The target is a Toprim domain-containing protein from Archaea.

Target sequence: MPRLRKTLRTRVSMRQPRRAESAVRVIEELSTLDAGSQLIIVEGSKDKAALLKLGVKTKVMTLRSFLRLASTDWLERSEFSEVIVLTDFDRRGRFHSRTIKRICSGRVKVNTEYKGRLKQALGSWAKDVEGIPRFLRNYSGRETV

Starting antibody Fv, numbered sequentially along each chain: VH: EVQLQQSGAELVKPGASVKLSCTASGFTSPRPVFHWVKQRPEKGLEWIGRINTGSGYIKYDPKFQDKATITADTSSNTAYLQLSSLTSEDTAVYYCAGIRHFALFYWGQGTTLTVSS VL: DIQMTQSPASLSASVGETVTITCRASGNIDNELAWYQQKQGKSPQLLVYNANNLKDGVPSRFSGSGSGTQYSLKINSLQPEDFGSYYCQHYKSDPETFGGGTKLEIK

Co-folded model of the target and the binder:
Amino acid sequence: MPRLRKTLRTRVSMRQPRRAESAVRVIEELSTLDAGSQLIIVEGSKDKAALLKLGVKTKVMTLRSFLRLASTDWLERSEFSEVIVLTDFDRRGRFHSRTIKRICSGRVKVNTEYKGRLKQALGSWAKDVEGIPRFLRNYSGRETV
Amino acid sequence: EVQLQQSGAELVKPGASVKLSCTASGFTSPRPVFHWVKQRPEKGLEWIGRINTGSGYIKYDPKFQDKATITADTSSNTAYLQLSSLTSEDTAVYYCAGIRHFALFYWGQGTTLTVSS
Amino acid sequence: DIQMTQSPASLSASVGETVTITCRASGNIDNELAWYQQKQGKSPQLLVYNANNLKDGVPSRFSGSGSGTQYSLKINSLQPEDFGSYYCQHYKSDPETFGGGTKLEIK
């Protein structure tokens, strides 16, 4: 695991300890998802790399790869029962979330709950999944060091 | 653990129809994908088709399009294979299978169908 | 439709030998290929998926390889329990056809 998990054992700042705990909880839940039936979609390869760095080993796919495969019957041939949307937290990411929902309609269930929880935890600190490792380093080390 | 339990052996006359069943348990997905596979005596495996119980999408090998009808009951996690206008060519063991990573990870025990006058 | 040509149709080998079974696809299947073992009177069981991924619990003496249209299953140091029939299957597109099978018999 990256140094991030070691830092998270340290007491976090009094100001926003619940935000860091909320983000860590989401990452832990994402790590328990079943790779056969649940698929995480992120916007880019750096977002995918960030999730891997945080220990998420569930099936993660970039938006580009997903759009290419979903244009065929690939989803119908798969065991995926749920697509988890983790596109960017800004206007462009919301547009991509709507695109994923439209493509998945009638084919597979779409879950945006984890994205909402991450957005709430991160606030204005990060605009994408790529920013999560830096957010956690700053919050977990801010007042405990 | 994942299990696929198939219905019992069938002995039927030519021209009749039969409906075979396959019930899934232990899957982490609430809506599994079921495949059906035919194996004639001393022959290889033939893919019949599949049903995605999440979307309701069904696909057949064209060879079976007019012979086989695949359905499912999602409330009981049961898939069905109906075979119509039976002939001696339909005598076979029929397997259901469940997927993981697109491959057939889980296999039922098979149902022997014998079509005889 | 993609056709799978599997060879040999039958093979005799002794315990301890190494054997290789091959499948050729009529079109590129991009490693979307599985290998199954079927012992007499039993259901098929998955050995390898995605051409070279060993299913958990399958002995490491089994290995899959290949790319494009050419794929192989290798069994090192054959054991008595390895005798039976072997099938490849592609899942690149529909129909998801099987190879004709290989019967592996004890010499």
């Amino acid at each position: 695991m990256p140094r991030l998990r070691k830092t998270l054992r340290t007491r976090v700042s009094m100001r926003q300890p619940r935000r860091a705990e909320s983000a860590v909880r989401v990452i832990e839940e994402l790590s328990t998802l079943d790779a056969g039936s649940q698929l995480i979609i992120v916007e880019g390869s750096k977002d995918k790399a960030a999730l891997l760095k945080l220990g998420v080993k569930t099936k993660v796919m970039t938006l580009r790869s997903f759009l290419r495969l979903a244009s065929t019957d690939w989803l119908e041939r798969s065991e995926f029962s749920e697509v988890i949307v983790l596109t960017d937290f800004d206007r462009r990411g919301r547009f991509h979330s709507r695109t994923i929902k439209r493509i998945c309609s009638g084919r597979v269930k779409v879950n945006t709950e984890y994205k909402g929880r991450l957005k709430q935890a991160l606030g204005s600190w990060a605009k994408d999944v790529e920013g999560i490792p830096r957010f956690l380093r700053n919050y977990s080390g801010r007042e405990t060091v | 653990e994942v299990q696929l339990q198939q219905s019992g052996a069938e002995l039927v006359k030519p021209g009749a129809s039969v409906k075979l069943s396959c019930t899934a348990s232990g899957f982490t997905s609430p809506r599994p994908v079921f495949h059906w596979v035919k194996q004639r005596p001393e022959k290889g495996l033939e893919w019949i088709g599949r049903i995605n119980t999440g979307s309701g999408y069904i696909k057949y090998d064209p060879k079976f399009q007019d012979k086989a009808t695949i359905t499912a009951d999602t409330s009981s996690n049961t898939a069905y294979l109906q075979l119509s206008s039976l002939t001696s060519e339909d005598t076979a063991v029929y397997y259901c299978a469940g997927i993981r990573h697109f491959a057939l990870f889980y296999w039922g025990q098979g149902t022997t169908l014998t079509v005889s006058s | 439709d993609i056709q799978m040509t599997q060879s040999p149709a039958s093979l005799s080998a002794s315990v301890g030998e190494t054997v290789t079974i091959t499948c050729r696809a009529s079109g590129n299947i991009d490693n979307e290929l599985a290998w199954y073992q079927q012992k007499q009177g039993k259901s098929p069981q998955l050995l390898v998926y995605n051409a070279n991924n060993l299913k958990d619990g399958v002995p490491s003496r089994f290995s899959g390889s290949g790319s494009g249209t050419q794929y192989s299953l290798k069994i090192n140091s054959l054991q008595p329990e390895d005798f039976g029939s072997y099938y490849c299957q592609h899942y690149k597109s529909d129909p998801e056809t099987f190879g004709g099978g290989t019967k592996l018999e004890i010499k």

Every structure and binding outcome here is a prediction from a modelled interface, not a measurement.

The first mutant combines heavy S29R and light E96D. The serine rests against target E79, and the glutamate only grazes target R77. Predicted binding shows a gain over the starting design. Heavy R29 lies against target D34, S37 and Q38 and forms a salt bridge with E82, while light D96 pairs with target R77. Heavy R31 also gains a bridge to target D34. Better charge matching probably helps, though neither substitution is tested alone. This mutant becomes the parent.

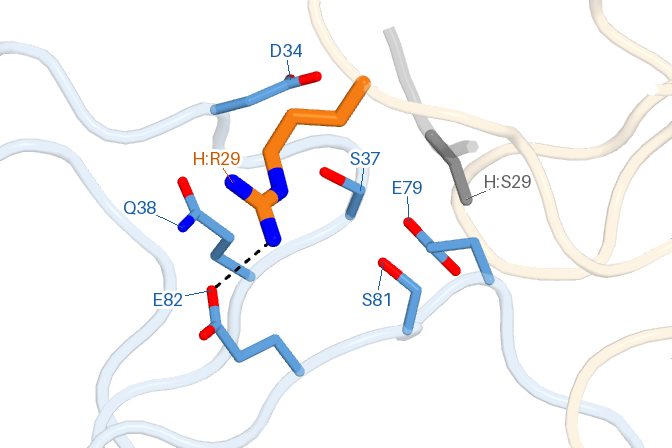
Heavy S29R, old side chain gray and new orange, with target D34, S37, Q38 and E82 in blue. Here and below, any dashes link polar atoms that lie close in one sampled model; a bond that most other predictions lack is treated as absent in the text.

Heavy P30Y, P32A, R50K and Y57R replace prolines near target S81 and side chains touching target D73, E76 and R77. The predicted effect on binding is a large reduction. No reliable pose emerges, so contacts cannot identify the cause.

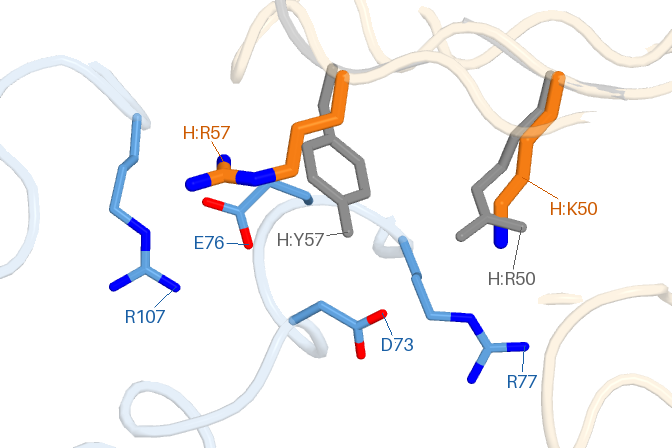
Heavy Y57R and R50K laid onto the parent's pose, near target D73, E76 and R77.

Heavy R29Y, S55G and I99T accompany light Y91R. The original residues meet target E82, R107, S78 and the R77 backbone, respectively. Predicted binding strength shrinks sharply, and the binder cannot be placed with confidence. Tyrosine cannot keep the salt bridge to target E82, which may contribute.

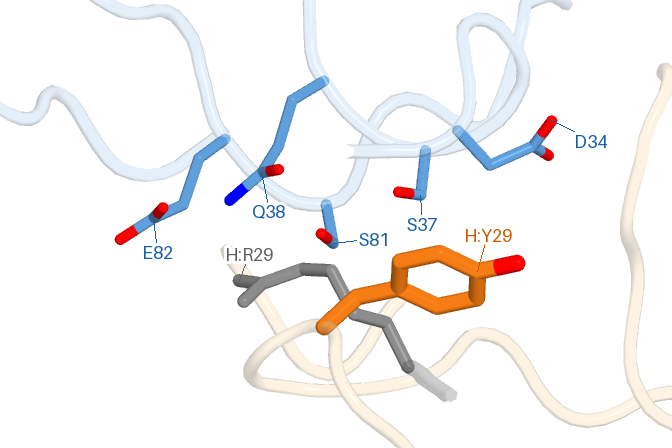
Heavy R29Y with target D34, Q38 and E82.

Heavy Y57L and F102L, with light Y91W and D94R, alter residues lining target D73 to S78, all but the first touching R77. The computed result is a large loss relative to the parent. The pose is uncertain, but turning an acidic partner of target R77 into arginine plausibly brings repulsion.

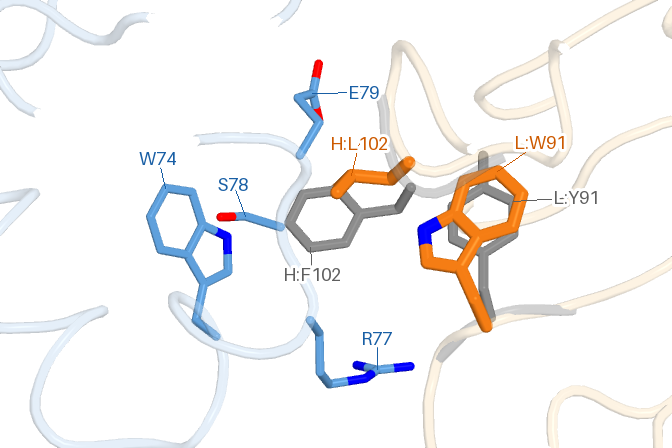
Heavy F102L and light Y91W laid onto the parent's pose, near target W74, R77 and S78.

Heavy Y57F and F102E change the tyrosine against target D73 and E76 and the phenylalanine against target W74, R77 and S78. The effect on modelled binding is a steep reduction, with no dependable pose. Placing a carboxylate where an aromatic ring packs seems costlier than removing a hydroxyl, although the two are not separated.

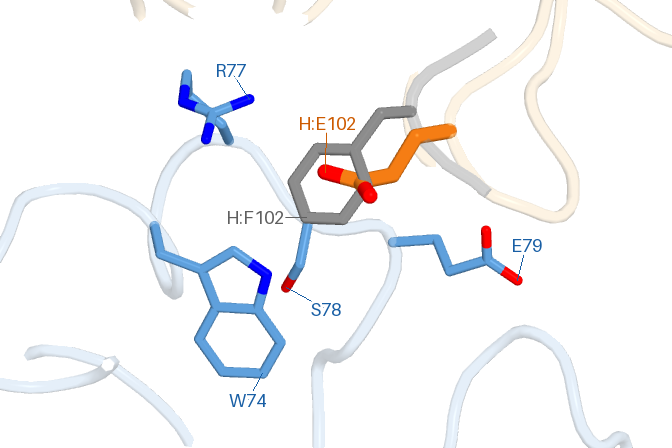
Heavy F102E with target W74, R77, S78 and E79.

Heavy R29S and R31K replace the partners of target E82 and D34, while light D94Y and D96G replace the acids paired with target R77. Expected binding weakens greatly. The binder shifts: heavy S29 only brushes the surface, heavy K31 bonds through its backbone to target S81, light Y94 leans on target R77, and light G96 holds no lasting contact. New hydrogen bonds apparently cannot make up for the lost salt bridges.

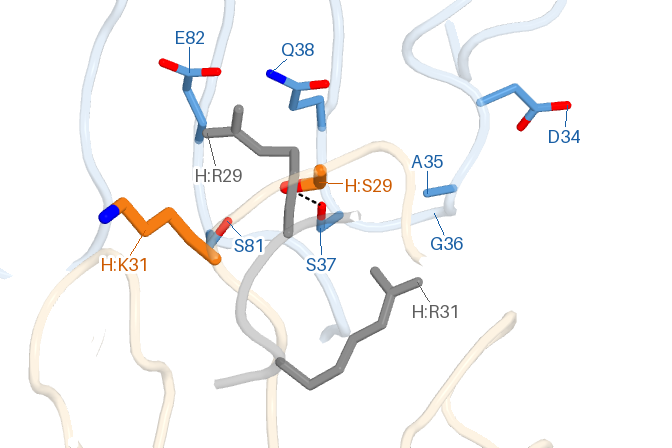
Heavy R29S and R31K with target D34, S37, S81 and E82.

Heavy P30R, P32E, N52G and R100S remove the prolines near target S81, an asparagine bonded to the target E76 backbone and an arginine paired with target E79. The prediction is a large loss of binding. In a shifted pose the new residues scarcely reach the target, and heavy R29 and R31 lose their salt bridges, suggesting that the damage spreads beyond the substituted positions.

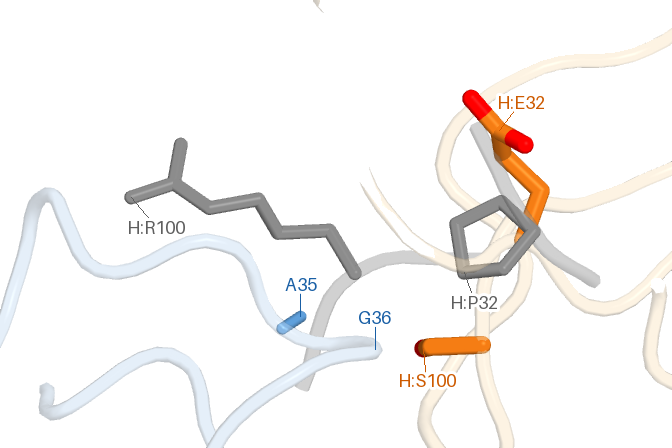
Heavy R100S and P32E near target A35 and G36, with the parent laid onto the new pose.

Heavy R50N and R100E replace one arginine lying against target R77 and another paired with target E79. Judged against the parent, computed binding is greatly reduced, and no pose is trustworthy. Any relief from removing a like charge beside target R77 may be outweighed by introducing one beside E79.

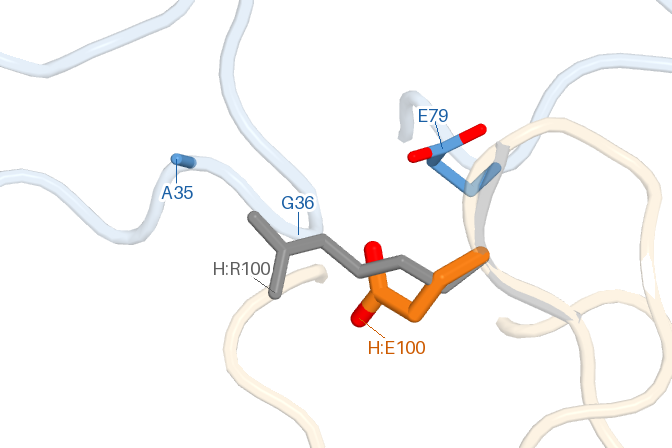
Heavy R100E laid onto the parent's pose, near target A35, G36 and E79.

Heavy V33L and F102P change a valine skimming target E76 to S78 and the ring against target W74. Predicted binding strength falls far, leaving no convincing pose. Proline lacks both the aromatic surface and a backbone NH, so it could disturb packing and loop shape together.

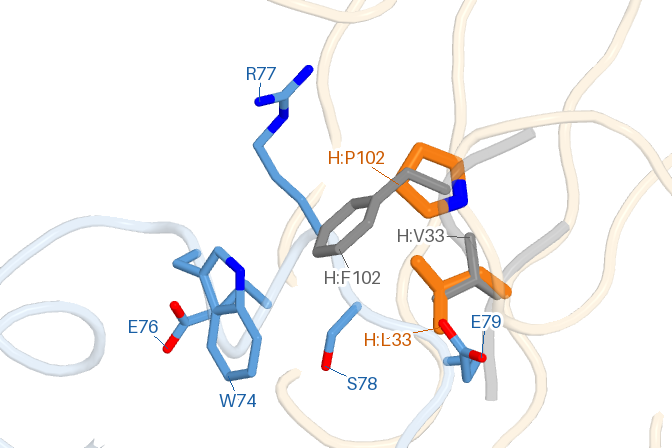
Heavy F102P and V33L laid onto the parent's pose, near target W74 and E76 to E79.

Heavy P30Q and F102L alter a marginal contact with target S81 and the same aromatic contact. The modelled result is a loss relative to the parent. Heavy L102 still meets target W74, R77 and S78, and heavy Q30 bonds to the target E79 backbone, but heavy R31 loses its bridge to target D34. Either the smaller side chain at heavy 102 or a rearranged CDR-H1 could be responsible.

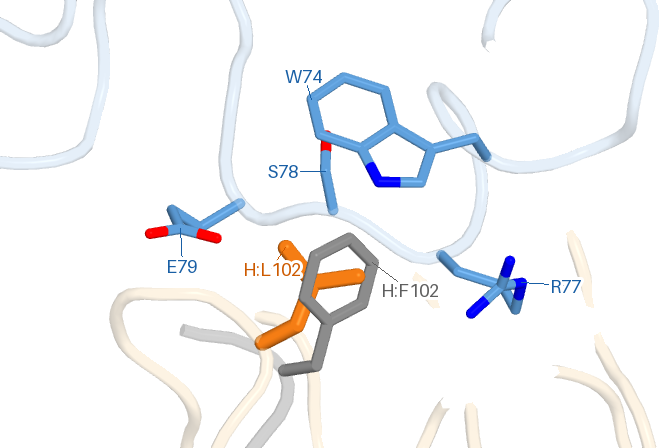
Heavy F102L with target W74, R77, S78 and E79.

Heavy P30I, P32N, N52H and Y57M replace the prolines near target S81, the asparagine bonded to target E76 and the tyrosine against target D73 and E76. The predicted effect on binding is an improvement. The new residues keep much the same neighbours, so their own contacts explain little. Elsewhere, heavy R50 gains a salt bridge to target D73, heavy S55 reaches target E76 and the heavy F102 backbone bonds to target E79, which loses its bridge to heavy R100. The loops may simply settle better together. All four substitutions pass into the new parent.

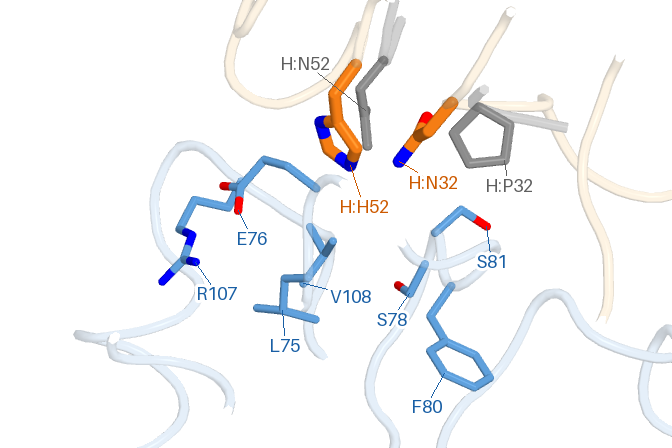
Heavy P32N and N52H with target E76, S78, F80 and S81.

Heavy R31P, S55R and H101D join light Y91K. The first two original residues meet target D34 and R107, and the others bond through their backbones to target E79 and R77. Computed binding strength shrinks sharply. Heavy R55 bonds extensively to the target backbone, but the pose shifts, the bridges to target D34 and E82 disappear, and heavy D101 sits near the like charge of target E79. Poorer charge matching is a likely cause.

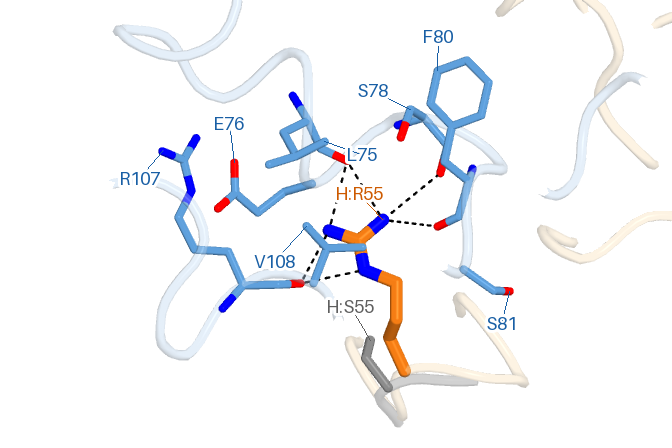
Heavy S55R near target L75, S78, F80 and R107, with the parent laid onto the new pose.

Heavy H52N and S55Y change two neighbours of target E76, the serine also touching target R107. The result is a large predicted loss. Heavy N52 bonds to the target E76 backbone and heavy Y55 spreads over target G106 to V108, yet target D73 loses both heavy R50 and M57. The added contacts seem a poor exchange for that hold on D73.

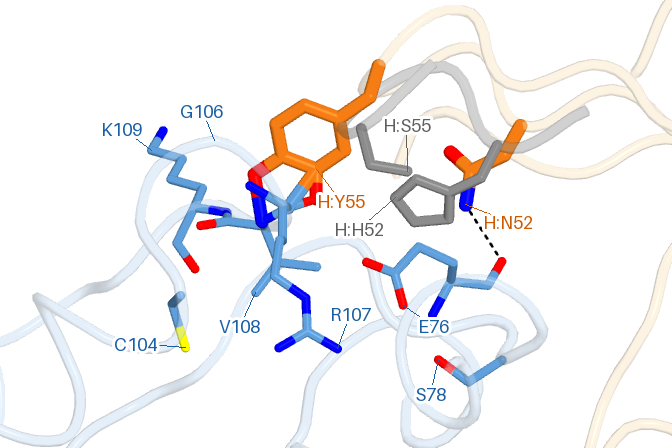
Heavy S55Y and H52N with target E76, G106, R107 and V108.

Heavy R29S, N32P and H52N, with light D96E, restore starting residues at positions touching target E82, S81, E76 and R77, respectively. The expected effect is a large reduction in binding. Heavy N52 regains its hydrogen bond, but the others make only glancing contact, and light D94 also loses its bridge to target R77. Losing the charge pairs at target E82 and R77 probably matters.

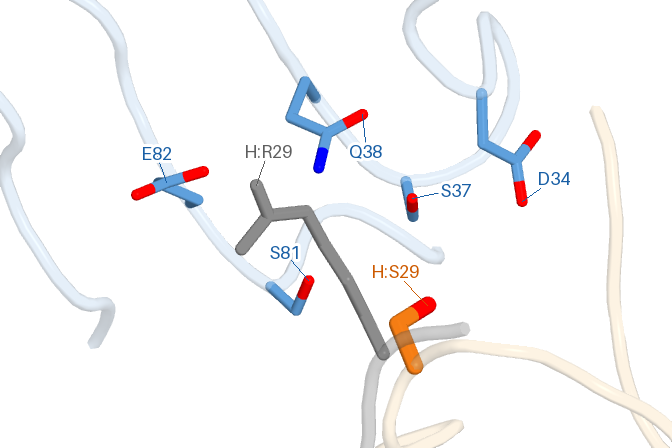
Heavy R29S with target D34, S37, Q38 and E82.

Heavy R29S and M57Y revert the partner of target E82 and the methionine against target D73 and E76. Predicted binding weakens. Heavy Y57 keeps the same neighbours, whereas heavy S29 touches only target G36 and heavy R31 loses its bridge to target D34. The contacts point toward the missing arginine, without isolating it.

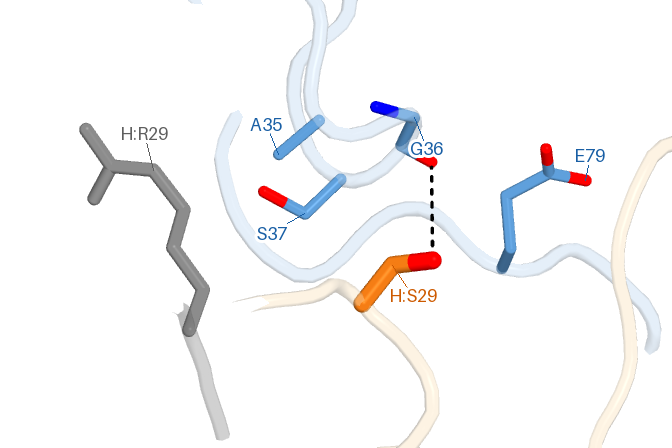
Heavy R29S near target A35, G36 and S37, with the parent laid onto the new pose.

Heavy I30S, V33I and F102W, with light D94G, alter two residues in faint contact, the ring against target W74 and an acid paired with target R77. Modelled binding shows a large loss relative to the parent. Without a reliable pose, crowding by tryptophan and the missing charge remain conjectures.

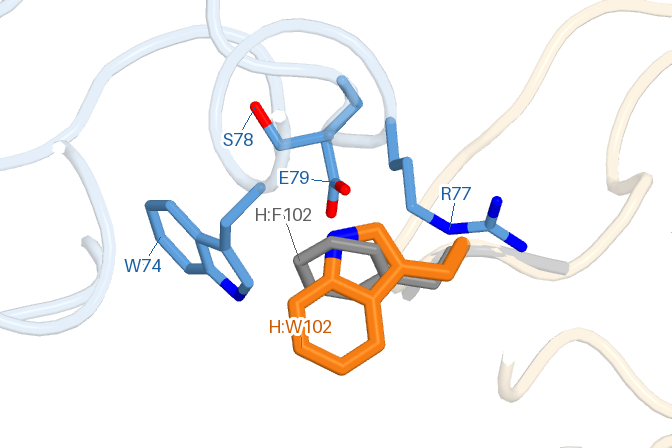
Heavy F102W laid onto the parent's pose, near target W74, R77 and S78.

Heavy R29S, R31F, S55F and F102S replace the partners of target E82, D34, R107 and W74, respectively. The computed effect is a severe reduction in binding. No pose can be trusted, plausibly because basic and aromatic anchors are removed together.

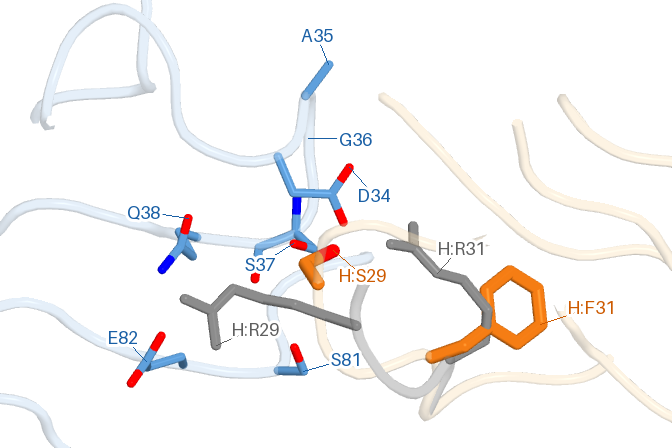
Heavy R29S and R31F laid onto the parent's pose, near target D34, Q38 and E82.

The best design overall carries heavy S29R, P30I, P32N, N52H and Y57M with light E96D. It has a confidently modelled interface and is predicted to bind far better than the start.

Final sequence: VH: EVQLQQSGAELVKPGASVKLSCTASGFTRIRNVFHWVKQRPEKGLEWIGRIHTGSGMIKYDPKFQDKATITADTSSNTAYLQLSSLTSEDTAVYYCAGIRHFALFYWGQGTTLTVSS VL: DIQMTQSPASLSASVGETVTITCRASGNIDNELAWYQQKQGKSPQLLVYNANNLKDGVPSRFSGSGSGTQYSLKINSLQPEDFGSYYCQHYKSDPDTFGGGTKLEIK

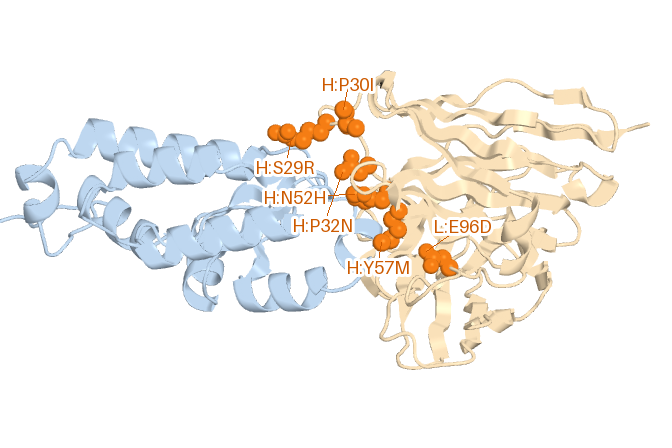
The final complex, target pale blue and binder pale orange, with side chains that differ from the start as orange spheres.

The predictions favor matched charges around an aromatic contact. Arginines at heavy 29, 31 and 50 pair with target E82, D34 and D73. Aspartates at light 94 and 96 hold target R77, helped by the backbone of light Y91. Phenylalanine at heavy 102 covers target W74, R77 and S78, while the CDR-H3 backbone bonds to target E79. Along target D73 and E76, the favored combination is histidine at heavy 52, a small serine at heavy 55 and a flexible methionine at heavy 57.

The predictions disfavor removing those charge pairs, replacing heavy F102, enlarging heavy 55, or putting acids at heavy 100 or 101 beside target E79. Because every mutant carries more than one substitution, these preferences are inferences from combinations. Across them, extra hydrogen bonds do not appear to compensate for losing the salt bridges to target D34, D73, R77 or E82.